The starting design is a 73-residue minibinder that lays its strands and a helix against a sigma-70 family RNA polymerase sigma factor from Comamonadaceae.

Target sequence: MARIDRIKKRLDNWALWKCRGDGGGLGFHTRNILAVDVWARGSYNGAMIPVFEQEAEETNQAVEWLKESRPQVFTTLQRIYLQDLGVNETARRYGVSKSTVCSHLEQADAAIDLWLQERTLEKERAQVKARAEAAALKRSFTT

Starting design: SKKRFPINIYREKDEDGEIFYIVQFEFMGQTYVLPRIATEEEAMKKALLVIRTMMRYNDYNPDDYIFEFKLIN

Here is the predicted structure of the unmutated complex.
């Protein structure tokens, strides 16, 4: 069973986003006139790690849902993506088979993909409903 | 053999004299800088996590690389 490439990339982006926000927020420079001073001295030339924040937030919501519904799958996801262990090392360190780790990742891909599809459909239904309500209201004023 | 991937870690002091670390590296022709990090150990760990994840996102294999840290005072 192969991984879902689209979800793999979302999880990589999510992991980068979590890494930036691990101190309780997305800004490593919280409170940070002082960090600005270091940058203002021109000591460091480079861009911040690019992260698609809205996409990462959506992915995080799916992962948090997965934590409730399939906690062992969620735990494997944390080990692979947030601890950067790889499949073999995860299996070795935590006493599970390599096939179990792979199965968890495939389950996570499928569950996250489904969650994201359902979220998209919910948003589309809400937009259709809102347009219908606006049209109905407009008709009541033009008679 | 594996390719070398150099990583700069700058050790600095803030206005209160507390030490922090700035990770800097180049990937795919762009220089990147991480926000400041409190300890050298955390800087090295986050650097590896970020760089290896960026490599996978861009279809590179991190196992093809040897990561070399340079501590810059």
């Amino acid at each position: 069973m192969a991984r879902i490439d689209r979800i793999k990339k979302r999880l990589d982006n999510w992991a980068l986003w979590k890494c930036r926000g691990d101190g309780g927020g997305l800004g490593f420079h919280t409170r940070n006139i002082l960090a600005v001073d270091v940058w203002a001295r021109g000591s460091y030339n480079g861009a911040m790690i690019p992260v698609f924040e809205q996409e990462a937030e959506e992915t995080n919501q799916a992962v948090e849902w997965l934590k409730e519904s399939r906690p062992q799958v969620f735990t494997t996801l944390q080990r692979i993506y947030l601890q950067d262990l790889g499949v073999n090392e995860t299996a070795r360190r935590y006493g599970v088979s390599k096939s179990t780790v792979c199965s968890h990742l495939e389950q996570a891909d499928a569950a996250i993909d489904l969650w994201l599809q359902e979220r998209t459909l919910e948003k589309e239904r809400a937009q259709v409903k809102a347009r219908a309500e606006a049209a109905a209201l407009k008709r009541s004023f033009t008679t | 053999s594996k390719k070398r991937f150099p990583i700069n870690i700058y050790r600095e002091k803030d206005e209160d004299g507390e030490i922090f670390y700035i990770v800097q590296f180049e990937f795919m022709g762009q220089t990147y800088v991480l926000p400041r990090i409190a300890t050298e150990e955390e800087a090295m760990k986050k650097a590896l996590l970020v760089i290896r994840t960026m490599m996978r996102y861009n279809d590179y294999n991190p196992d093809d690389y040897i990561f070399e840290f340079k501590l810059i005072n």

The binder's strands meet the target loop running from Y44 to P50, where binder T31 and V33 form backbone hydrogen bonds with A47. The binder's helix lies across the target's helical residues D12, L16 and C19 and reaches D84 in a loop.

All structures and outcomes here are computed, and none has been confirmed by experiment. Each candidate is made from, and compared with, the best design so far, called the template. Replacements are always in the binder.

Problem: Binder L34 rests on target I49, and binder R52 forms a salt bridge with target D84. What follows from L34Q with R52L?

Solution: Predicted binding is greatly reduced, and no reliable pose emerges. Leucine cannot pair with a carboxylate and glutamine is a more polar neighbor for I49, so either replacement could be responsible.

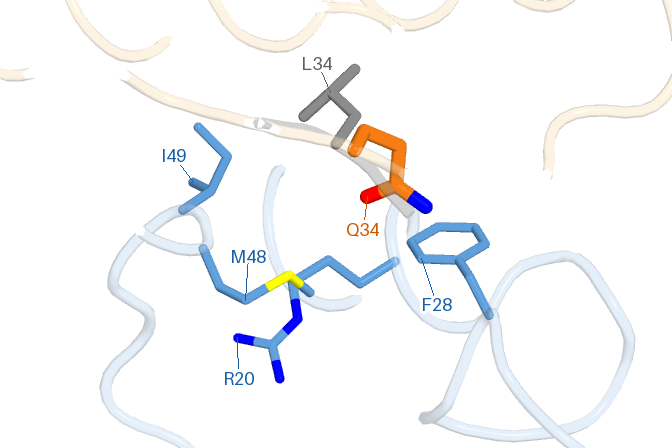
L34Q overlaid on the template's pose near target F28, M48 and I49, with the old side chain gray, the new one orange and target residues blue. Here and below, any dashes link polar atoms that lie close in one sampled model; only those that persist from model to model count as bonds in the text.

Problem: Binder R36 only grazes target F28, H29, N32 and A35. Binder Y57 lies against target K9 and D12, with a backbone hydrogen bond to K9. How does R36T with Y57I fare?

Solution: Predicted binding is improved, and this candidate becomes the template. T36 makes no lasting contact, I57 sits on target D12 and L16, and binder E18 now touches target R31. Isoleucine plausibly suits the nonpolar L16, though neither replacement is tested alone.

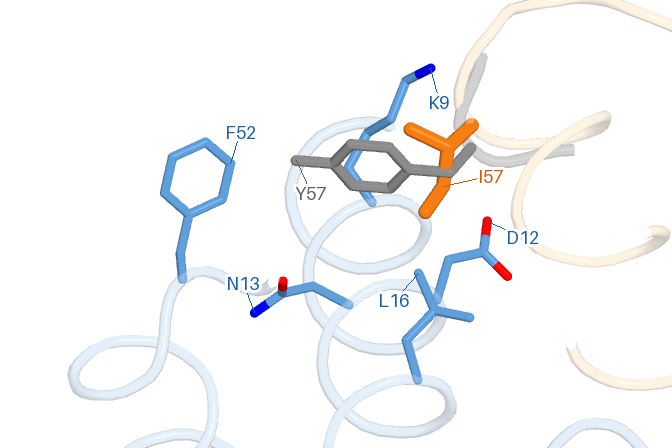
Y57I beside target K9, D12, N13 and L16.

Problem: Binder F25 leans on target I49, while R52 pairs with target D84. What do F25M and R52E do?

Solution: Computed binding goes down sharply, leaving no dependable pose. Glutamate would face D84 with a like charge, a likely penalty, although losing the ring at 25 may contribute.

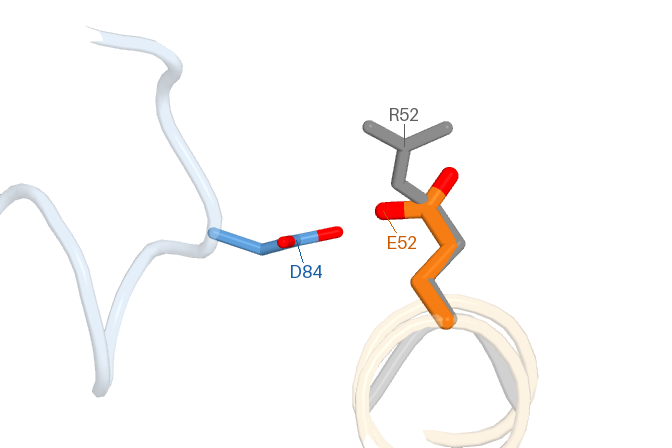
R52E overlaid on the template's pose, with target D84.

Problem: Binder T36, in a loop, has no consistent contact with the target. What happens with T36Y?

Solution: The modelled interaction gets much weaker, and the binder cannot be placed with confidence. The contacts offer no explanation; perhaps a rigid ring fits poorly where threonine and flexible arginine are accommodated.

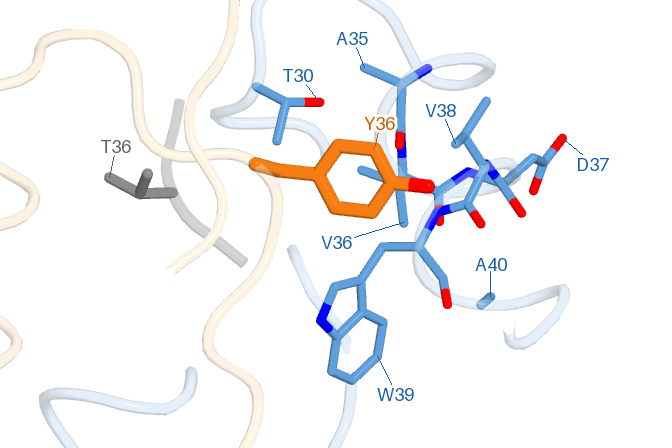
T36Y overlaid on the template's pose, near target T30 and A35 through A40.

Problem: On the third strand, binder T31 touches target G46 and bonds to the A47 backbone, while Y32 covers target A47 through P50. What is the effect of T31N with Y32T?

Solution: Predicted binding is greatly reduced. N31 keeps the old contacts and adds a hydrogen bond to the target's N45 backbone, but T32 reaches only I49. The pose moves, with binder F25 and M54 leaving I49 and binder E18 leaving target R31. Threonine is probably too small to replace the ring across this nonpolar stretch.

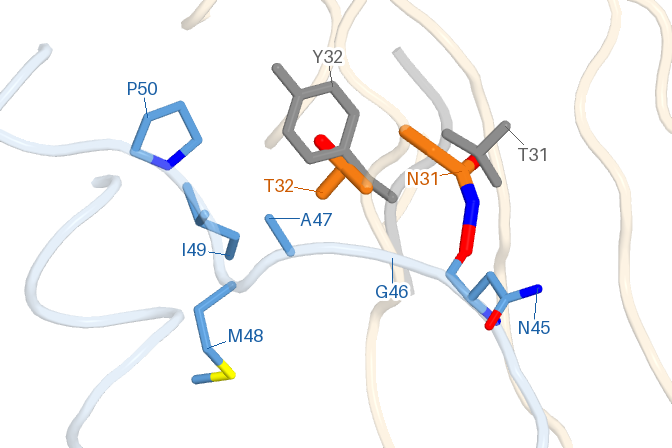
Y32T and T31N along target N45 through P50.

Problem: Binder R56 forms salt bridges with target D12 and D84, and binder D59 forms one with target K9. How do R56F and D59E change things?

Solution: Computed binding falls steeply, with no trustworthy pose. Glutamate preserves the charge at 59, so the likelier cause is an uncharged ring between the target's aspartates.

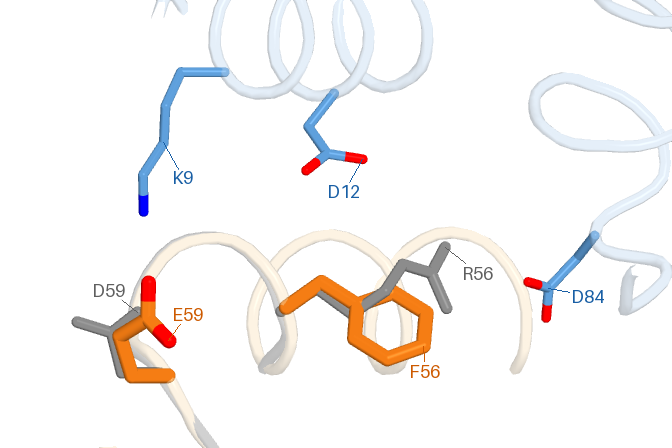
R56F and D59E overlaid on the template's pose, with target K9, D12 and D84.

Problem: Binder L34 sits against target I49. What does L34Y do?

Solution: Predicted binding is essentially unchanged, so the template stays. Y34 still touches I49. Binder V33 gains a backbone hydrogen bond to target R41 and binder P35 meets target V36 and D37, while binder E18 loses target R31. This position seems to have room for a ring without benefiting from it.

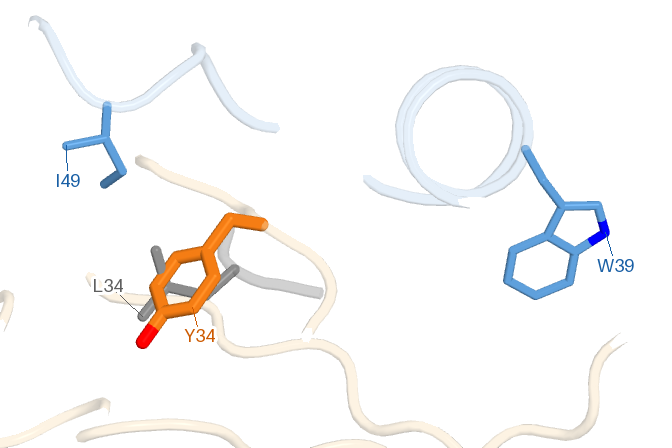
L34Y with target W39 and I49.

Problem: Binder I22 touches target Y44, and Y32 spans target A47 through P50. What comes of I22V with Y32D?

Solution: The modelled interaction becomes far weaker, and no pose is convincing. Aspartate would put a short, charged group on a nonpolar surface, though the smaller valine could also loosen the contact with Y44.

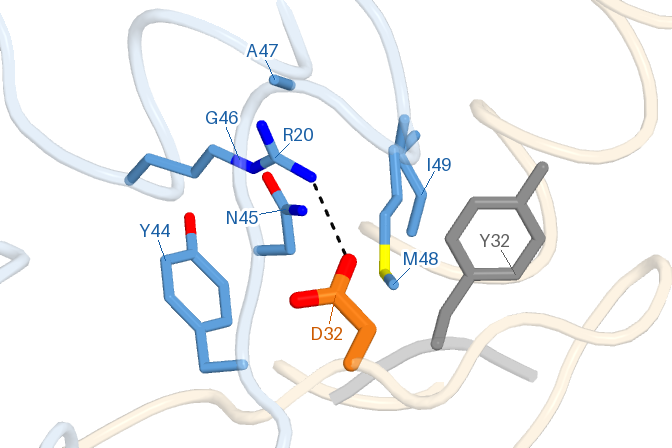
Y32D beside target R20 and Y44 through I49.

Problem: Binder E12 touches and hydrogen-bonds to target Y44, while binder L49 contacts target C19 and D84. How does E12D with L49F compare?

Solution: Computed binding goes up, and both replacements are carried forward. Binder D12 keeps the hydrogen bond. F49 additionally reaches target A15, F28 and L82, although binder M54 loses target L16. The ring may fill this largely nonpolar patch more fully, but the gain belongs to the pair.

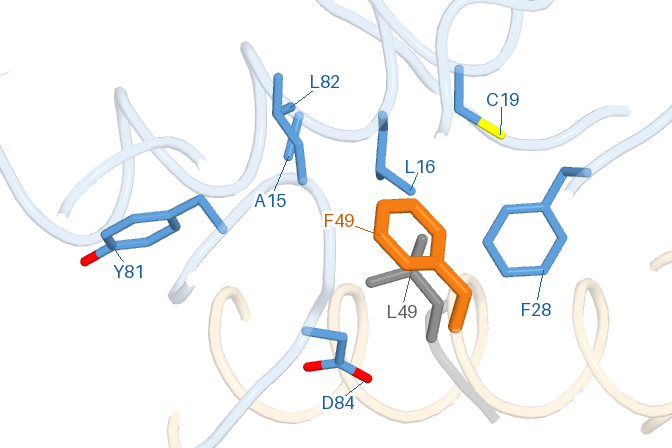
L49F among target A15, C19, F28, L82 and D84.

Problem: In the helix, binder T53 lies against target D12 and L16. What is expected of T53L?

Solution: Predicted binding is reduced. L53 adds target A15 and binder Y32 gains target M48, but binder F49 loses A15 and R56 loses its salt bridge to target D84. The larger side chain appears to crowd its neighbors out of their contacts.

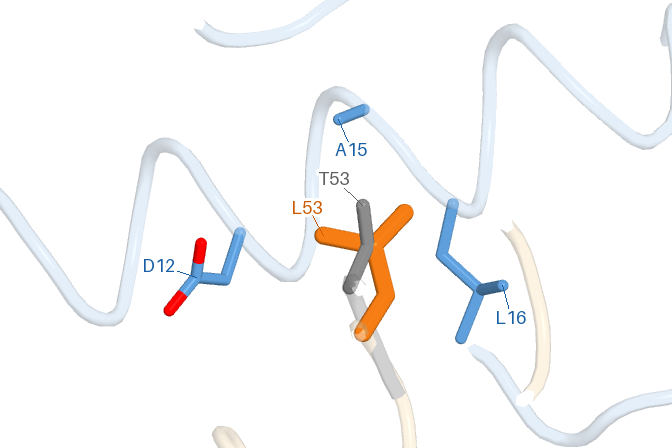
T53L with target D12, A15 and L16.

Problem: Binder E42 touches target H29, and R52 pairs with target D84. What results from E42Q with R52A?

Solution: Computed binding drops a long way, without a credible pose. Glutamine keeps glutamate's shape, whereas alanine abolishes the salt bridge. Every candidate lacking R52 has fared similarly, which implicates the arginine, though each carries a second replacement.

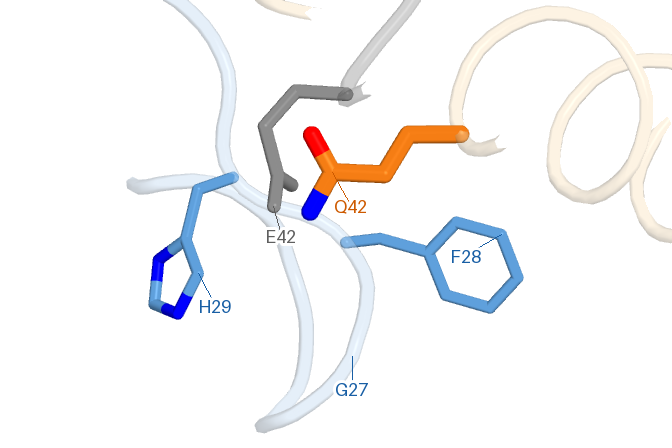
E42Q near target G27, F28 and H29.

Problem: Binder D14, on the first strand, forms a salt bridge with target R31. How does D14V fare?

Solution: Predicted binding holds about level, and the template is kept. V14 has no persistent contact, but binder P35 meets target T30, and binder A38 touches target H29 and bonds with its backbone. The salt bridge seems dispensable, or these contacts offset its loss.

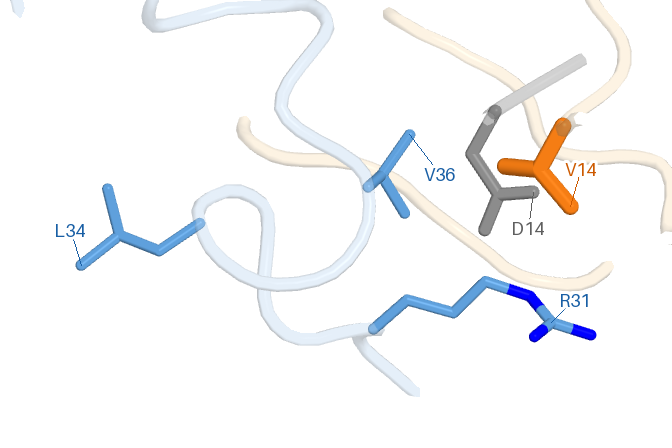
D14V with target R31, L34 and V36.

Problem: Binder D12 hydrogen-bonds to target Y44, and F25 rests on target I49. What do D12F and F25L bring?

Solution: The modelled interaction gets weaker. F12 lies against target V38 and Y44 but cannot make the hydrogen bond, and L25 has no steady hold on the target. Binder Q24 gains a bond to the target's S43 backbone, which apparently does not make up for one or both losses.

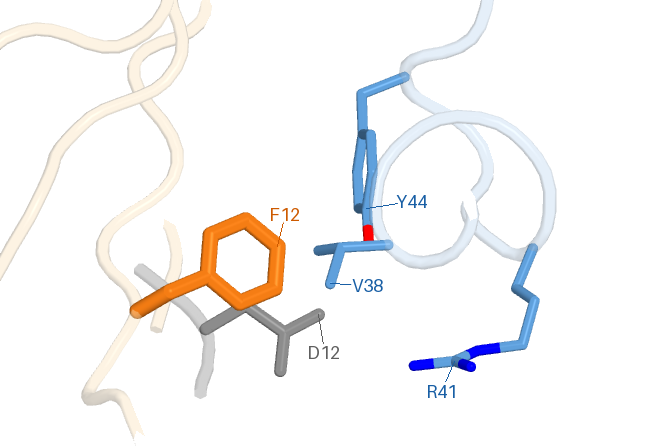
D12F with target V38, R41 and Y44.

Problem: Binder Q24 hydrogen-bonds to the target's N45 backbone, and F49 sits among target A15, C19, F28, L82 and D84. What follows from Q24M with F49Y?

Solution: Predicted binding is severely reduced, and the pose becomes uncertain. Methionine gives up the amide that bonds to N45, while tyrosine brings a hydroxyl into mostly nonpolar surroundings. Either could account for the result.

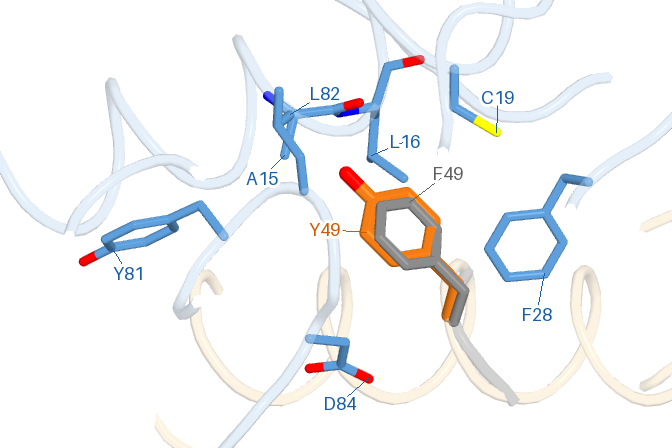
F49Y overlaid on the template's pose, with target A15, C19, F28, L82 and D84.

Problem: Binder F49 occupies that same patch around target C19. What happens with F49L alone?

Solution: Computed binding barely moves, so the template retains F49. Leucine keeps target C19, L82 and D84 but not A15 or F28. Binder M54 regains target L16, and E42 leaves target H29. Either hydrophobic side chain seems adequate, so the ring alone may not explain the earlier gain.

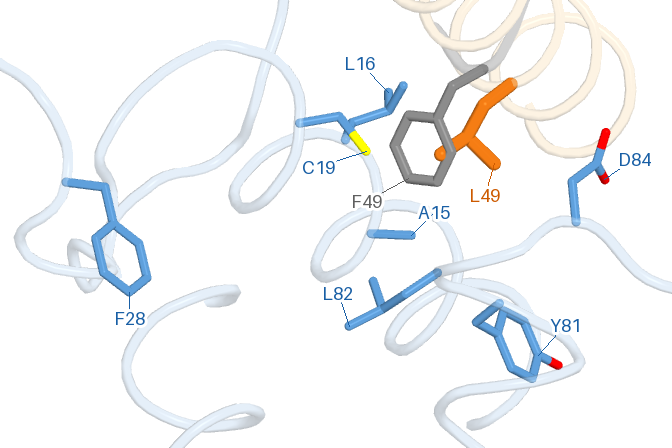
F49L among target A15, C19, F28, L82 and D84.

Problem: Binder T53 faces target D12 and L16. What is the effect of T53A?

Solution: The modelled interaction gets stronger, making this candidate the template. A53 keeps both contacts, binder Y32 gains target M48, and binder E42 leaves target H29. Alanine outperforms threonine, which outperforms leucine, suggesting a tight space where a small side chain lets the helix settle. Alanine's preference for helices may also help.

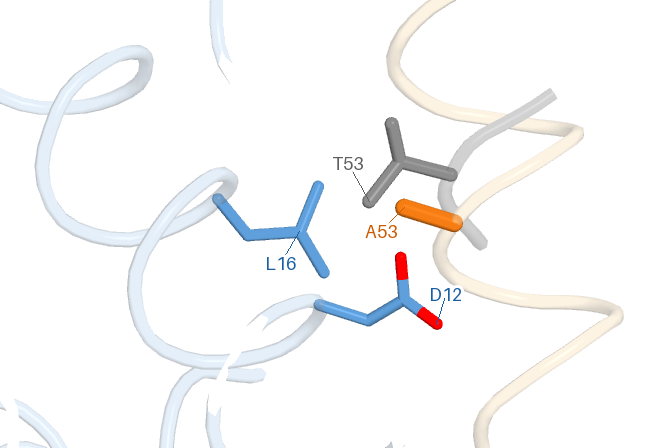
T53A against target D12 and L16.

Problem: Binder Y10 lies on target Y44, and R56 bridges target D12 and D84. How does Y10M with R56M fare?

Solution: Computed binding goes down heavily, and no firm pose is found. As with phenylalanine, methionine at 56 leaves the aspartates without this positive partner. Losing the aromatic contact with Y44 may matter too.

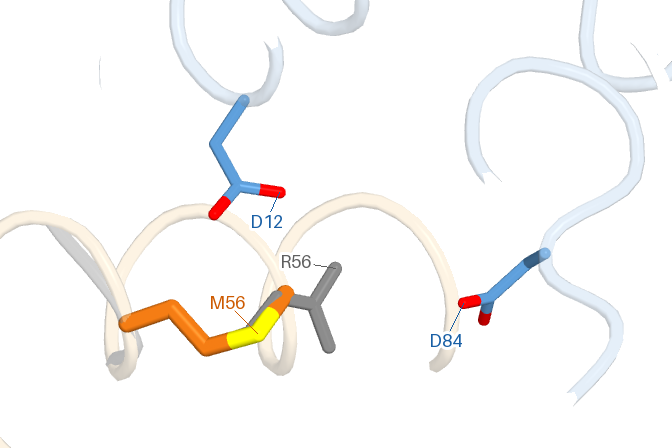
R56M overlaid on the template's pose, with target D12 and D84.

Problem: Binder D14 now touches target L34, while T31 contacts target G46 and bonds to the A47 backbone. What do D14N and T31V do?

Solution: Predicted binding is much the same, and neither replacement is kept. N14 makes no regular contact, while V31 preserves threonine's interactions. This makes sense if position 31 works mainly through its backbone, since valine has a similar shape and also favors strands.

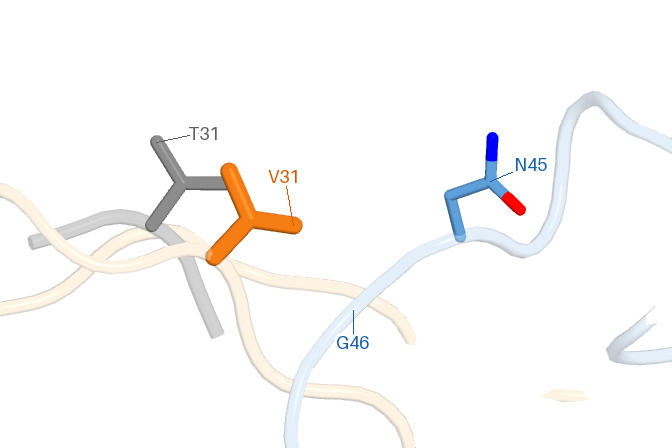
T31V beside target N45 and G46.

Problem: Binder D12 touches and hydrogen-bonds to target Y44. What comes of D12E?

Solution: Predicted binding is about unchanged, so the template stands. E12 maintains both interactions with Y44 and also touches target W39. Either carboxylate appears able to accept the tyrosine's hydrogen bond.

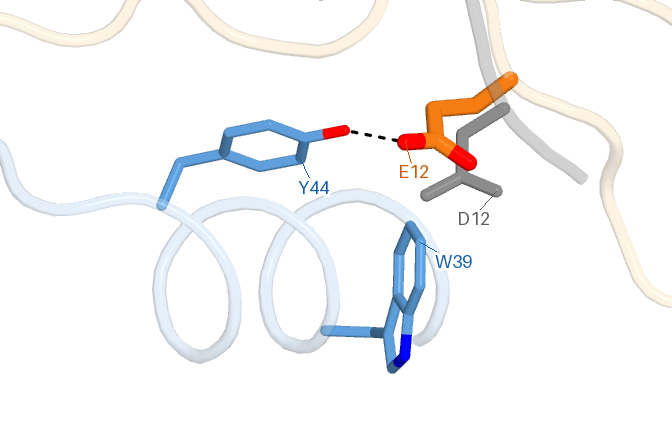
D12E with target W39 and Y44.

The best design overall is the T53A candidate, which also carries E12D, R36T, L49F and Y57I. Its predicted binding is greatly improved over the start, and its interface is modelled with confidence.

Final design: SKKRFPINIYRDKDEDGEIFYIVQFEFMGQTYVLPTIATEEEAMKKALFVIRAMMRINDYNPDDYIFEFKLIN

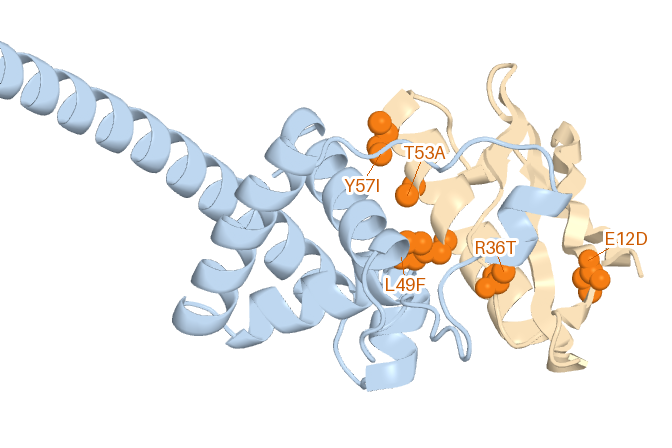
The final complex, with the target pale blue, the binder pale orange and side chains that differ from the start as orange spheres.

Along the target's Y44 to P50 loop, the predictions favor a strand whose positions 31 and 33 pair with the A47 backbone, with a broad side chain such as tyrosine at binder 32. Target Y44 is met by binder Y10, I22 and V33, plus aspartate or glutamate at 12, while binder Q24 bonds to the N45 backbone.

On the binder's helix, they favor phenylalanine or leucine at 49 against target C19 and L82, and a small alanine at 53 against target D12 and L16. Binder R52 and R56 complement target D84 and D12, with I57 alongside and D59 paired to target K9. The evidence for the arginines and Y32 comes from paired replacements, so it is less direct than that for position 53.

Binder positions 14, 31 and 34 tolerate some variation. The predictions argue against bulk at 53, tyrosine at 36, short polar residues at 32, and loss of the positive charge at 52 or 56.